Substitutions in a minibinder against a TonB family protein

The target was a TonB family protein with this sequence: MKFLIVFLMMSSILGCASTEKREAPKIAQKAAPFACKKPPQFPIAAIKKRIEGWVILEYSLDTEGYPFDMVVIDSSPEGYFEKTAIESMSSCRFKAPEDVVPGERLKFTLDFKYS

The starting minibinder was: GYVIVRRGNDYIVYPVLINAVQTIELEGERIDIVTRYLREGDEQRADVIVYFEDQVDEVTLVQ

All structures and binding outcomes here were computed predictions, not measurements.

The first trial made I18L in the binder's second strand, where isoleucine had no lasting target contact. The predicted verdict was neutral, and the starting design remained the incumbent. Leucine made no lasting contact either, which probably explained the tie.

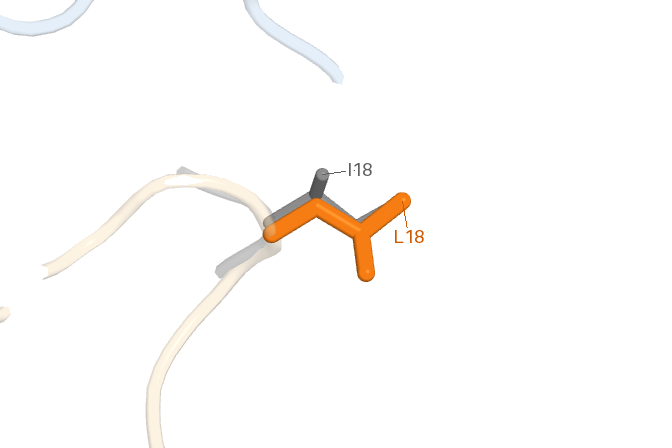
I18L, with the old side chain gray and the new one orange; target residues, blue in close-ups, are too distant to appear. These views use one predicted model apiece and draw its polar contacts as dashes; the text goes by what most predictions agree on, which may be fewer bonds.

Trial 2 combined L17F, E27K, E43Q and V48R. On the target, the old residues respectively touched F34, grazed K48, met K26, and rested against P40 and F112. The takeaway was that predicted binding deteriorated sharply. No reliable pose emerged. Placing a charge among nonpolar residues made V48R a suspect, though the substitutions could not be separated.

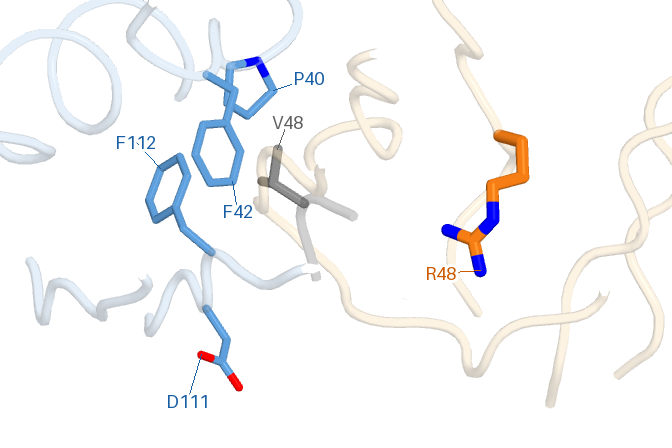
V48R overlaid on the earlier pose, with target P40, F42, D111 and F112.

Trial 3 made Q44L in the fourth strand, where glutamine lay against target Q29 and A32. This binder was predicted to stick about as well as the incumbent, which stayed. Leucine also reached target F108, without evident benefit.

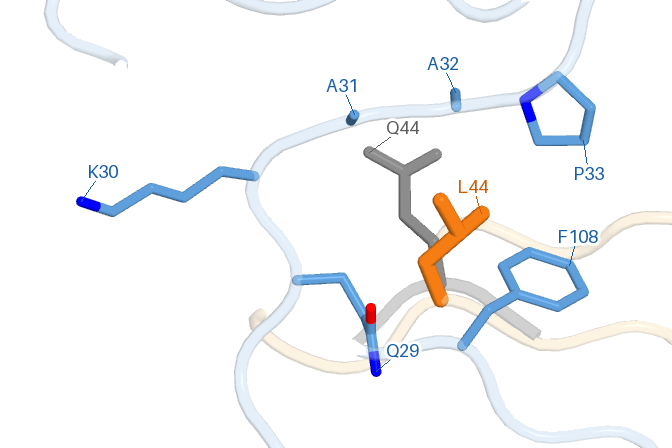
Q44L with target Q29, A32 and F108.

Trial 4 combined N19W, D47H, Y51L and F52Q. Binder N19 grazed target P39, while the other three, all in the fourth strand, respectively formed a salt bridge with target K113, touched S115, and leaned on I47, R50 and Y114. The computed verdict was a large loss. Tryptophan settled against target C36, P39 and M89, but the salt bridge vanished, leucine only brushed S115, and glutamine exchanged phenylalanine's packing for a backbone hydrogen bond. The fourth-strand changes may have outweighed the added contacts.

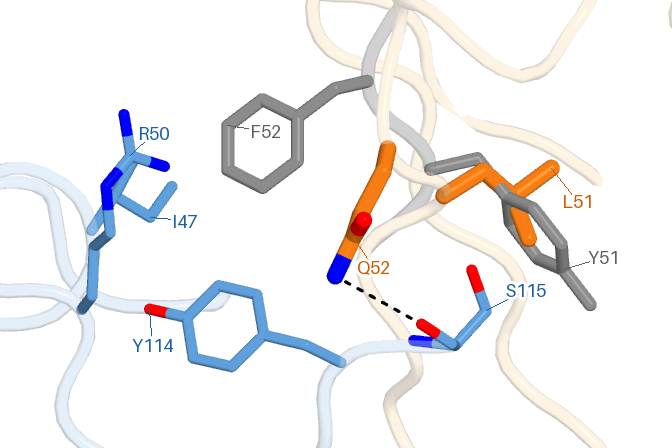
F52Q and Y51L with target I47, R50, Y114 and S115.

Trial 5 made Q22D, E27I, R45W and F52Y. Binder Q22 hydrogen-bonded to target Q41 and the P40 backbone; the other three lay by target K48, T109 and Y114, respectively. Predicted binding deteriorated greatly. Without a dependable pose, the cause remained open.

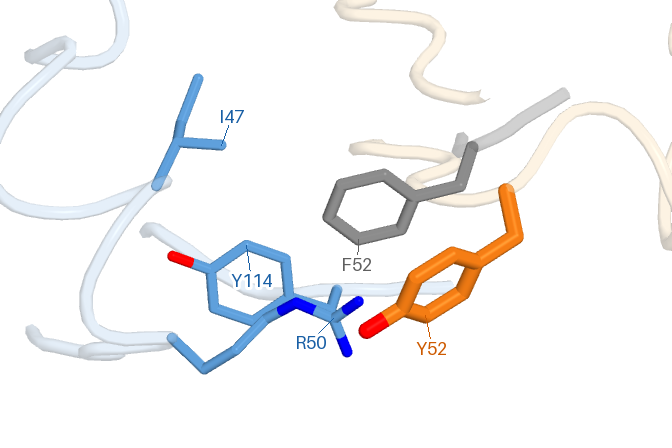
F52Y overlaid on the earlier pose, with target I47, R50 and Y114.

Trial 6 made V16G, removing a second-strand side chain with no persistent target contact. The binder bearing it was predicted to stick better and became the incumbent. Glycine made no contact itself, but binder I18 now met target F34. Glycine's backbone freedom may have let the strand settle closer.

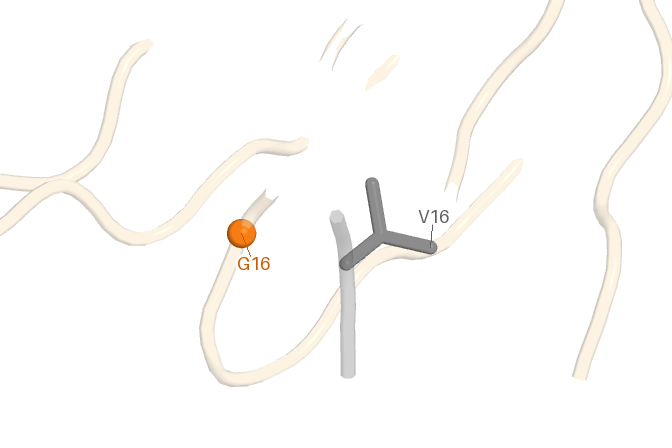
V16G, with no target residue near enough to draw.

Trial 7 made V48A. This fourth-strand valine touched target P40 and F112, while its backbone paired with target D111 and K113. The verdict was a large predicted loss. Alanine kept the pairing and the F112 contact but no longer reached P40, suggesting an underfilled hydrophobic site. Elsewhere, binder E27 lost its salt bridge to target K48, and binder A46 lost contact with target L110.

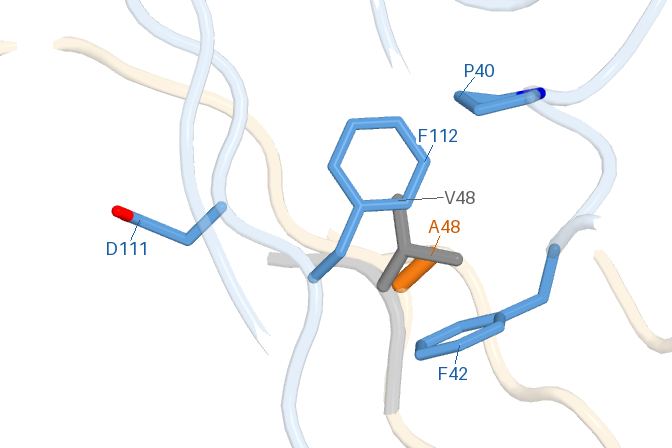
V48A with target P40, F42, D111 and F112.

Trial 8 combined Q22W, Q44L, V48I and V50W. On the target, the glutamines touched P39 to Q41 and Q29 with A32, while the valines covered P40, F112, F42, I47 and Y114. The takeaway was much weaker modelled binding. The binder could not be placed reliably, perhaps because bulky tryptophans crowded the interface.

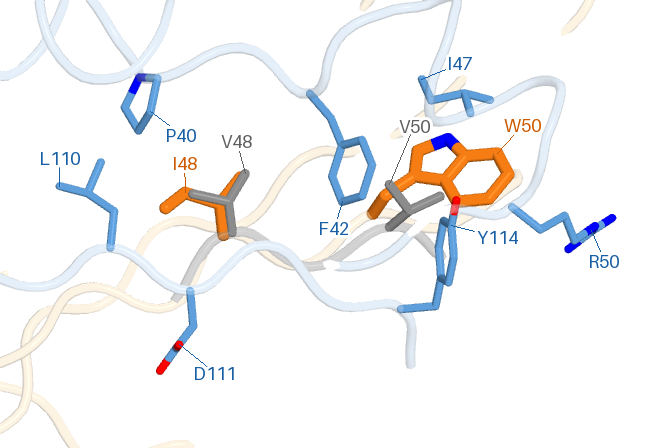
V50W and V48I with target P40, F42, I47 and Y114.

Trial 9 made L26F, E27Q, E43H and V48L. On the target, the old residues respectively touched I44, I47 and K48, formed a salt bridge with K48, skimmed K26, I27 and Q29, and covered P40 and F112. This binder was predicted to stick far worse than the incumbent. Histidine hydrogen-bonded to the target's I27 backbone and the new leucine reached F42, but the salt bridge disappeared, as did packing on target I47 from binder positions 26 and 50. A poorer fit against that helix was one possible cause.

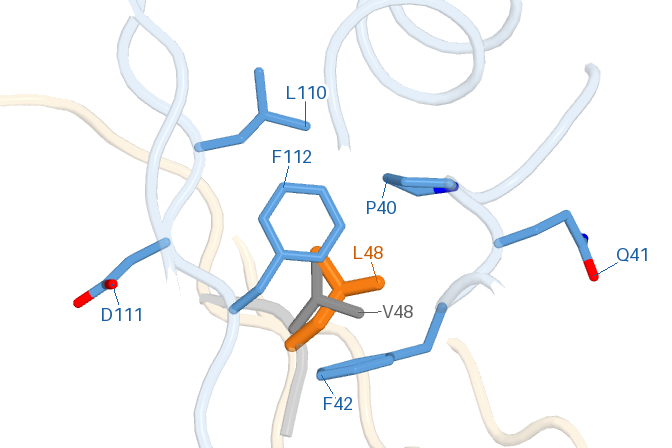
V48L with target P40, F42, L110 and F112.

Trial 10 made L26E alone, replacing the second-strand leucine that lay against target I44, I47 and K48. The computed verdict was neutral, and the incumbent stayed. Glutamate kept I44 and formed a salt bridge with K48, plausibly compensating for lost nonpolar contact.

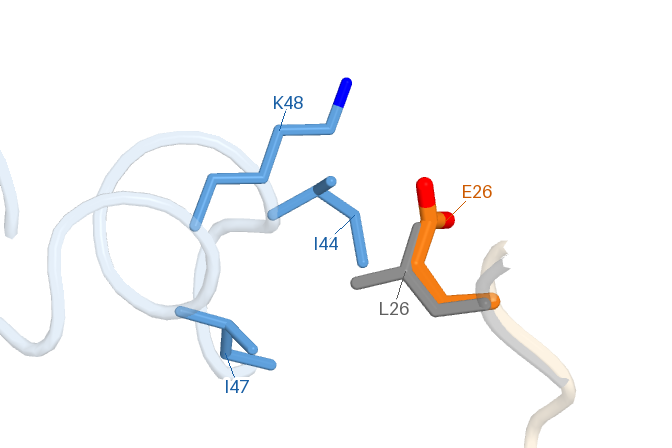
L26E with target I44, I47 and K48.

Trial 11 made Q44V at the glutamine beside target Q29 and A32. Predicted binding improved, and this design became the incumbent. Valine kept both contacts and added target F108. Leucine had done likewise without benefit, so valine's preference for strand conformations was a likelier explanation than that contact alone.

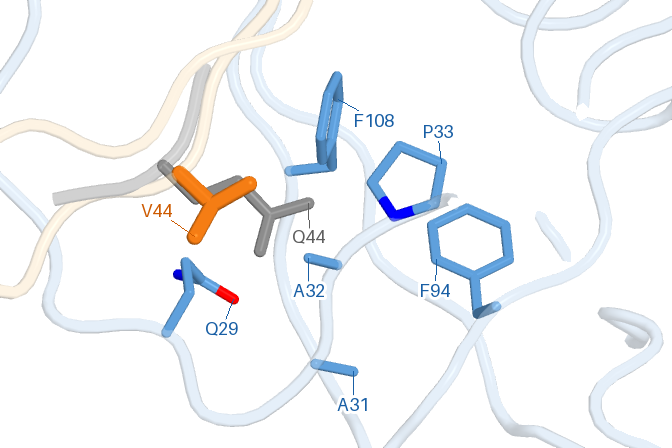
Q44V with target Q29, A32 and F108.

Trial 12 combined Y14L, I18L, L38I and F52R. Binder Y14 and L38 had no stable target contacts, binder I18 touched target P33, F34 and A35, and binder F52 touched target I47, R50 and Y114. The resulting binder was predicted to stick better, so all four substitutions were carried forward. Binder L18 kept the same partners, arginine gave up phenylalanine's packing and sat near the like-charged target R50, and binder V44 lost target F108. These contacts did not explain the gain, and no single substitution could be credited.

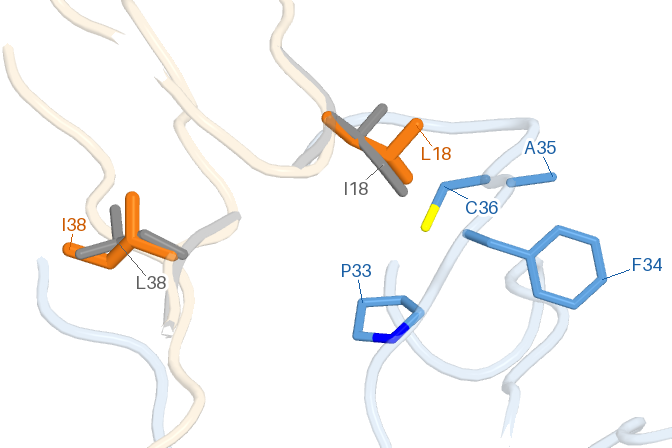
I18L and L38I with target P33, F34, A35 and C36.

Trial 13 made L18N, where leucine spanned target P33, F34 and A35. The predicted verdict was a loss. Asparagine retained only F34, probably because its polar amide suited this nonpolar stretch poorly.

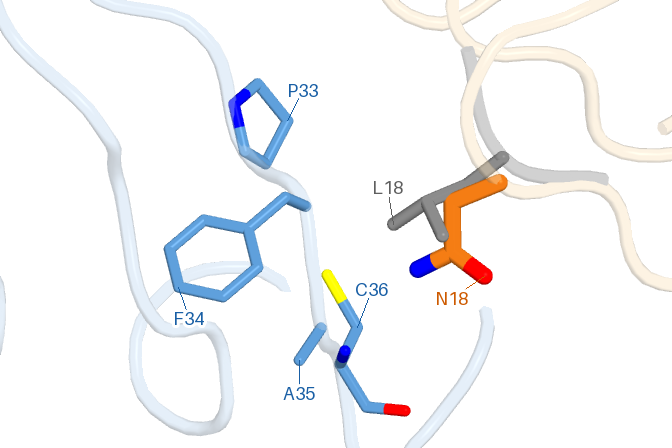
L18N with target P33, F34, A35 and C36.

Trial 14 made V48R alone, at the valine against target P40 and F112. The takeaway was a steep fall in predicted binding. No trustworthy pose remained, consistent with a long, charged side chain fitting badly into a hydrophobic site. This substitution might therefore have sufficed to cause the loss in trial 2.

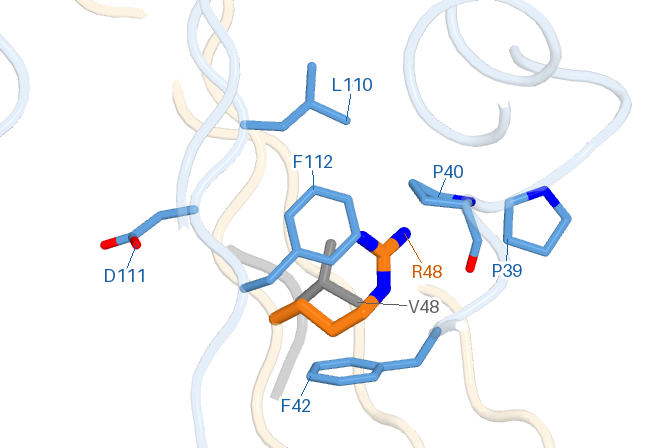
V48R overlaid on the earlier pose, with target P40, F42, L110 and F112.

Trial 15 made Y51H in the fourth strand, where tyrosine rested on target S115. This binder was expected to stick far worse than the incumbent. Histidine still touched S115 and even hydrogen-bonded to it, but binder Q55 lost its own bond there, and binder V50 lost target I47. Tyrosine may have helped position this end of the strand.

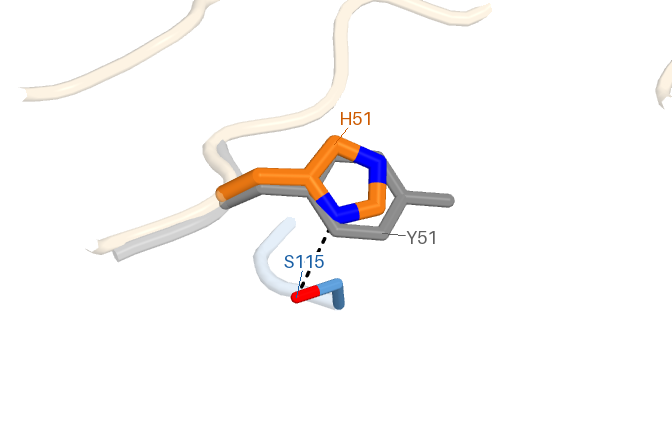
Y51H with target S115.

Trial 16 combined L18N, I24V, L26M and R45L. On the target, the old residues respectively covered P33 to A35, brushed I44 and I47, lay against that same helix, and touched T109 near K113. The computed verdict was a large loss, with no reliable pose. L18N probably contributed, having been unfavorable alone.

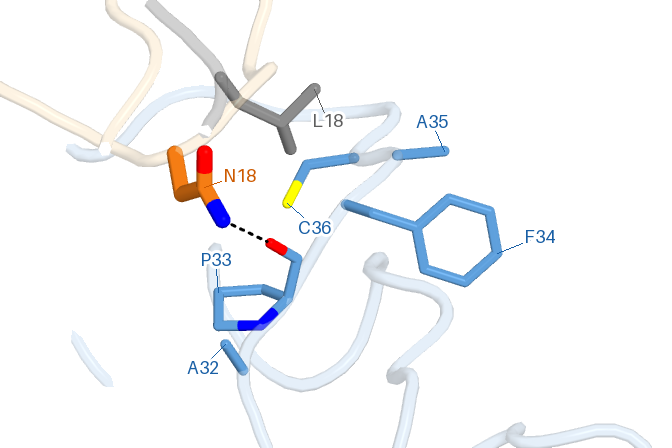
L18N with target A32, P33, F34, A35 and C36.

Trial 17 made Q22R in the second strand, where glutamine touched target P39 and hydrogen-bonded to Q41 and the P40 backbone. Predicted binding held steady, and the incumbent stayed. Arginine bonded to the backbone of target P39 and P40 and lay against Q41, apparently serving as a comparable hydrogen-bond donor.

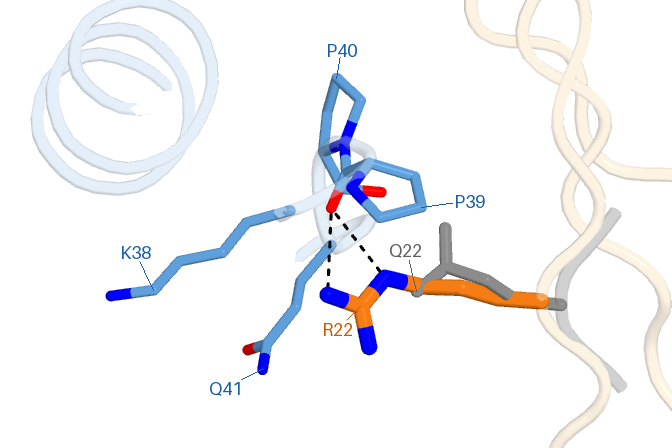
Q22R with target K38, P39, P40 and Q41.

Trial 18 combined I24W, E27N, I31F and D47W. Both isoleucines grazed target I47, while binder E27 and D47 formed salt bridges with target K48 and K113. This binder was predicted to stick far worse than the incumbent. Its pose was uncertain, and either added bulk or the missing charges could have contributed.

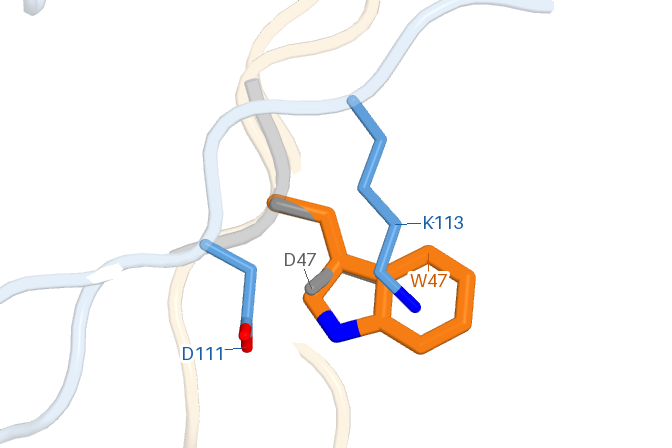
D47W with target D111 and K113.

Trial 19 made V48I, again at the valine touching target P40 and F112. The predicted verdict was neutral, so valine stayed. Isoleucine preserved the backbone pairing and also reached target F42 and L110, suggesting room for a slightly larger side chain of similar shape, but no reward.

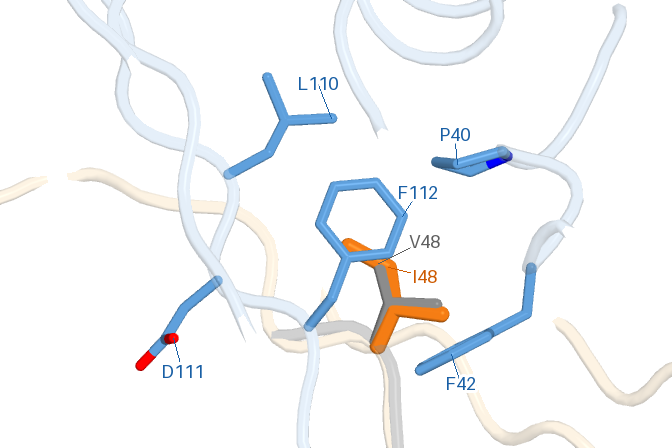
V48I with target P40, F42, L110 and F112.

The best design came from trial 12 and carried Y14L, V16G, I18L, L38I, Q44V and F52R. It was predicted to bind far better than the start, and its sequence was: GYVIVRRGNDYIVLPGLLNAVQTIELEGERIDIVTRYIREGDEVRADVIVYREDQVDEVTLVQ

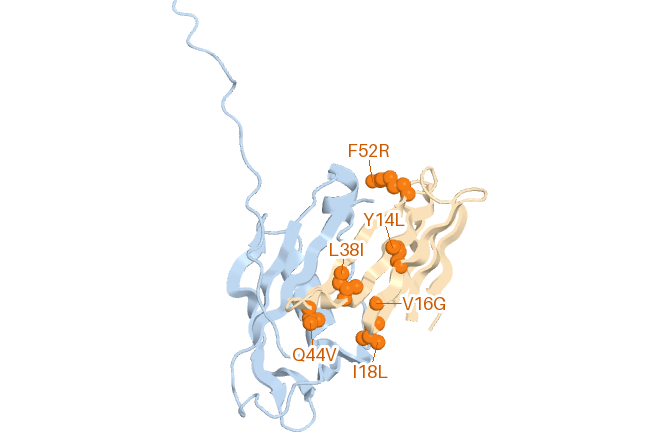
The final complex, with the target pale blue, the binder pale orange and side chains changed from the start as orange spheres.

Overall, the predictions favored a binder whose fourth strand paired its backbone with target T109 to S115, with binder A46, V48 and V50 covering nonpolar surface. Binder position 48 needed a medium-sized, branched hydrophobic residue, valine or isoleucine. Valine was preferred at 44 and tyrosine over histidine at 51. In the second strand, the predictions favored glycine at 16 and an aliphatic residue at 18, facing target P33 to A35. Binder position 22 accepted glutamine or arginine, and 26 leucine or glutamate. The salt bridges from binder E27 and D47 to target K48 and K113 seemed worth keeping, although neither residue was changed alone.

The predictions argued against shrinking or charging binder position 48, making 18 polar and, less certainly, adding tryptophans, which appeared only in unfavorable combinations. Extra contacts alone were no assurance of better predicted binding.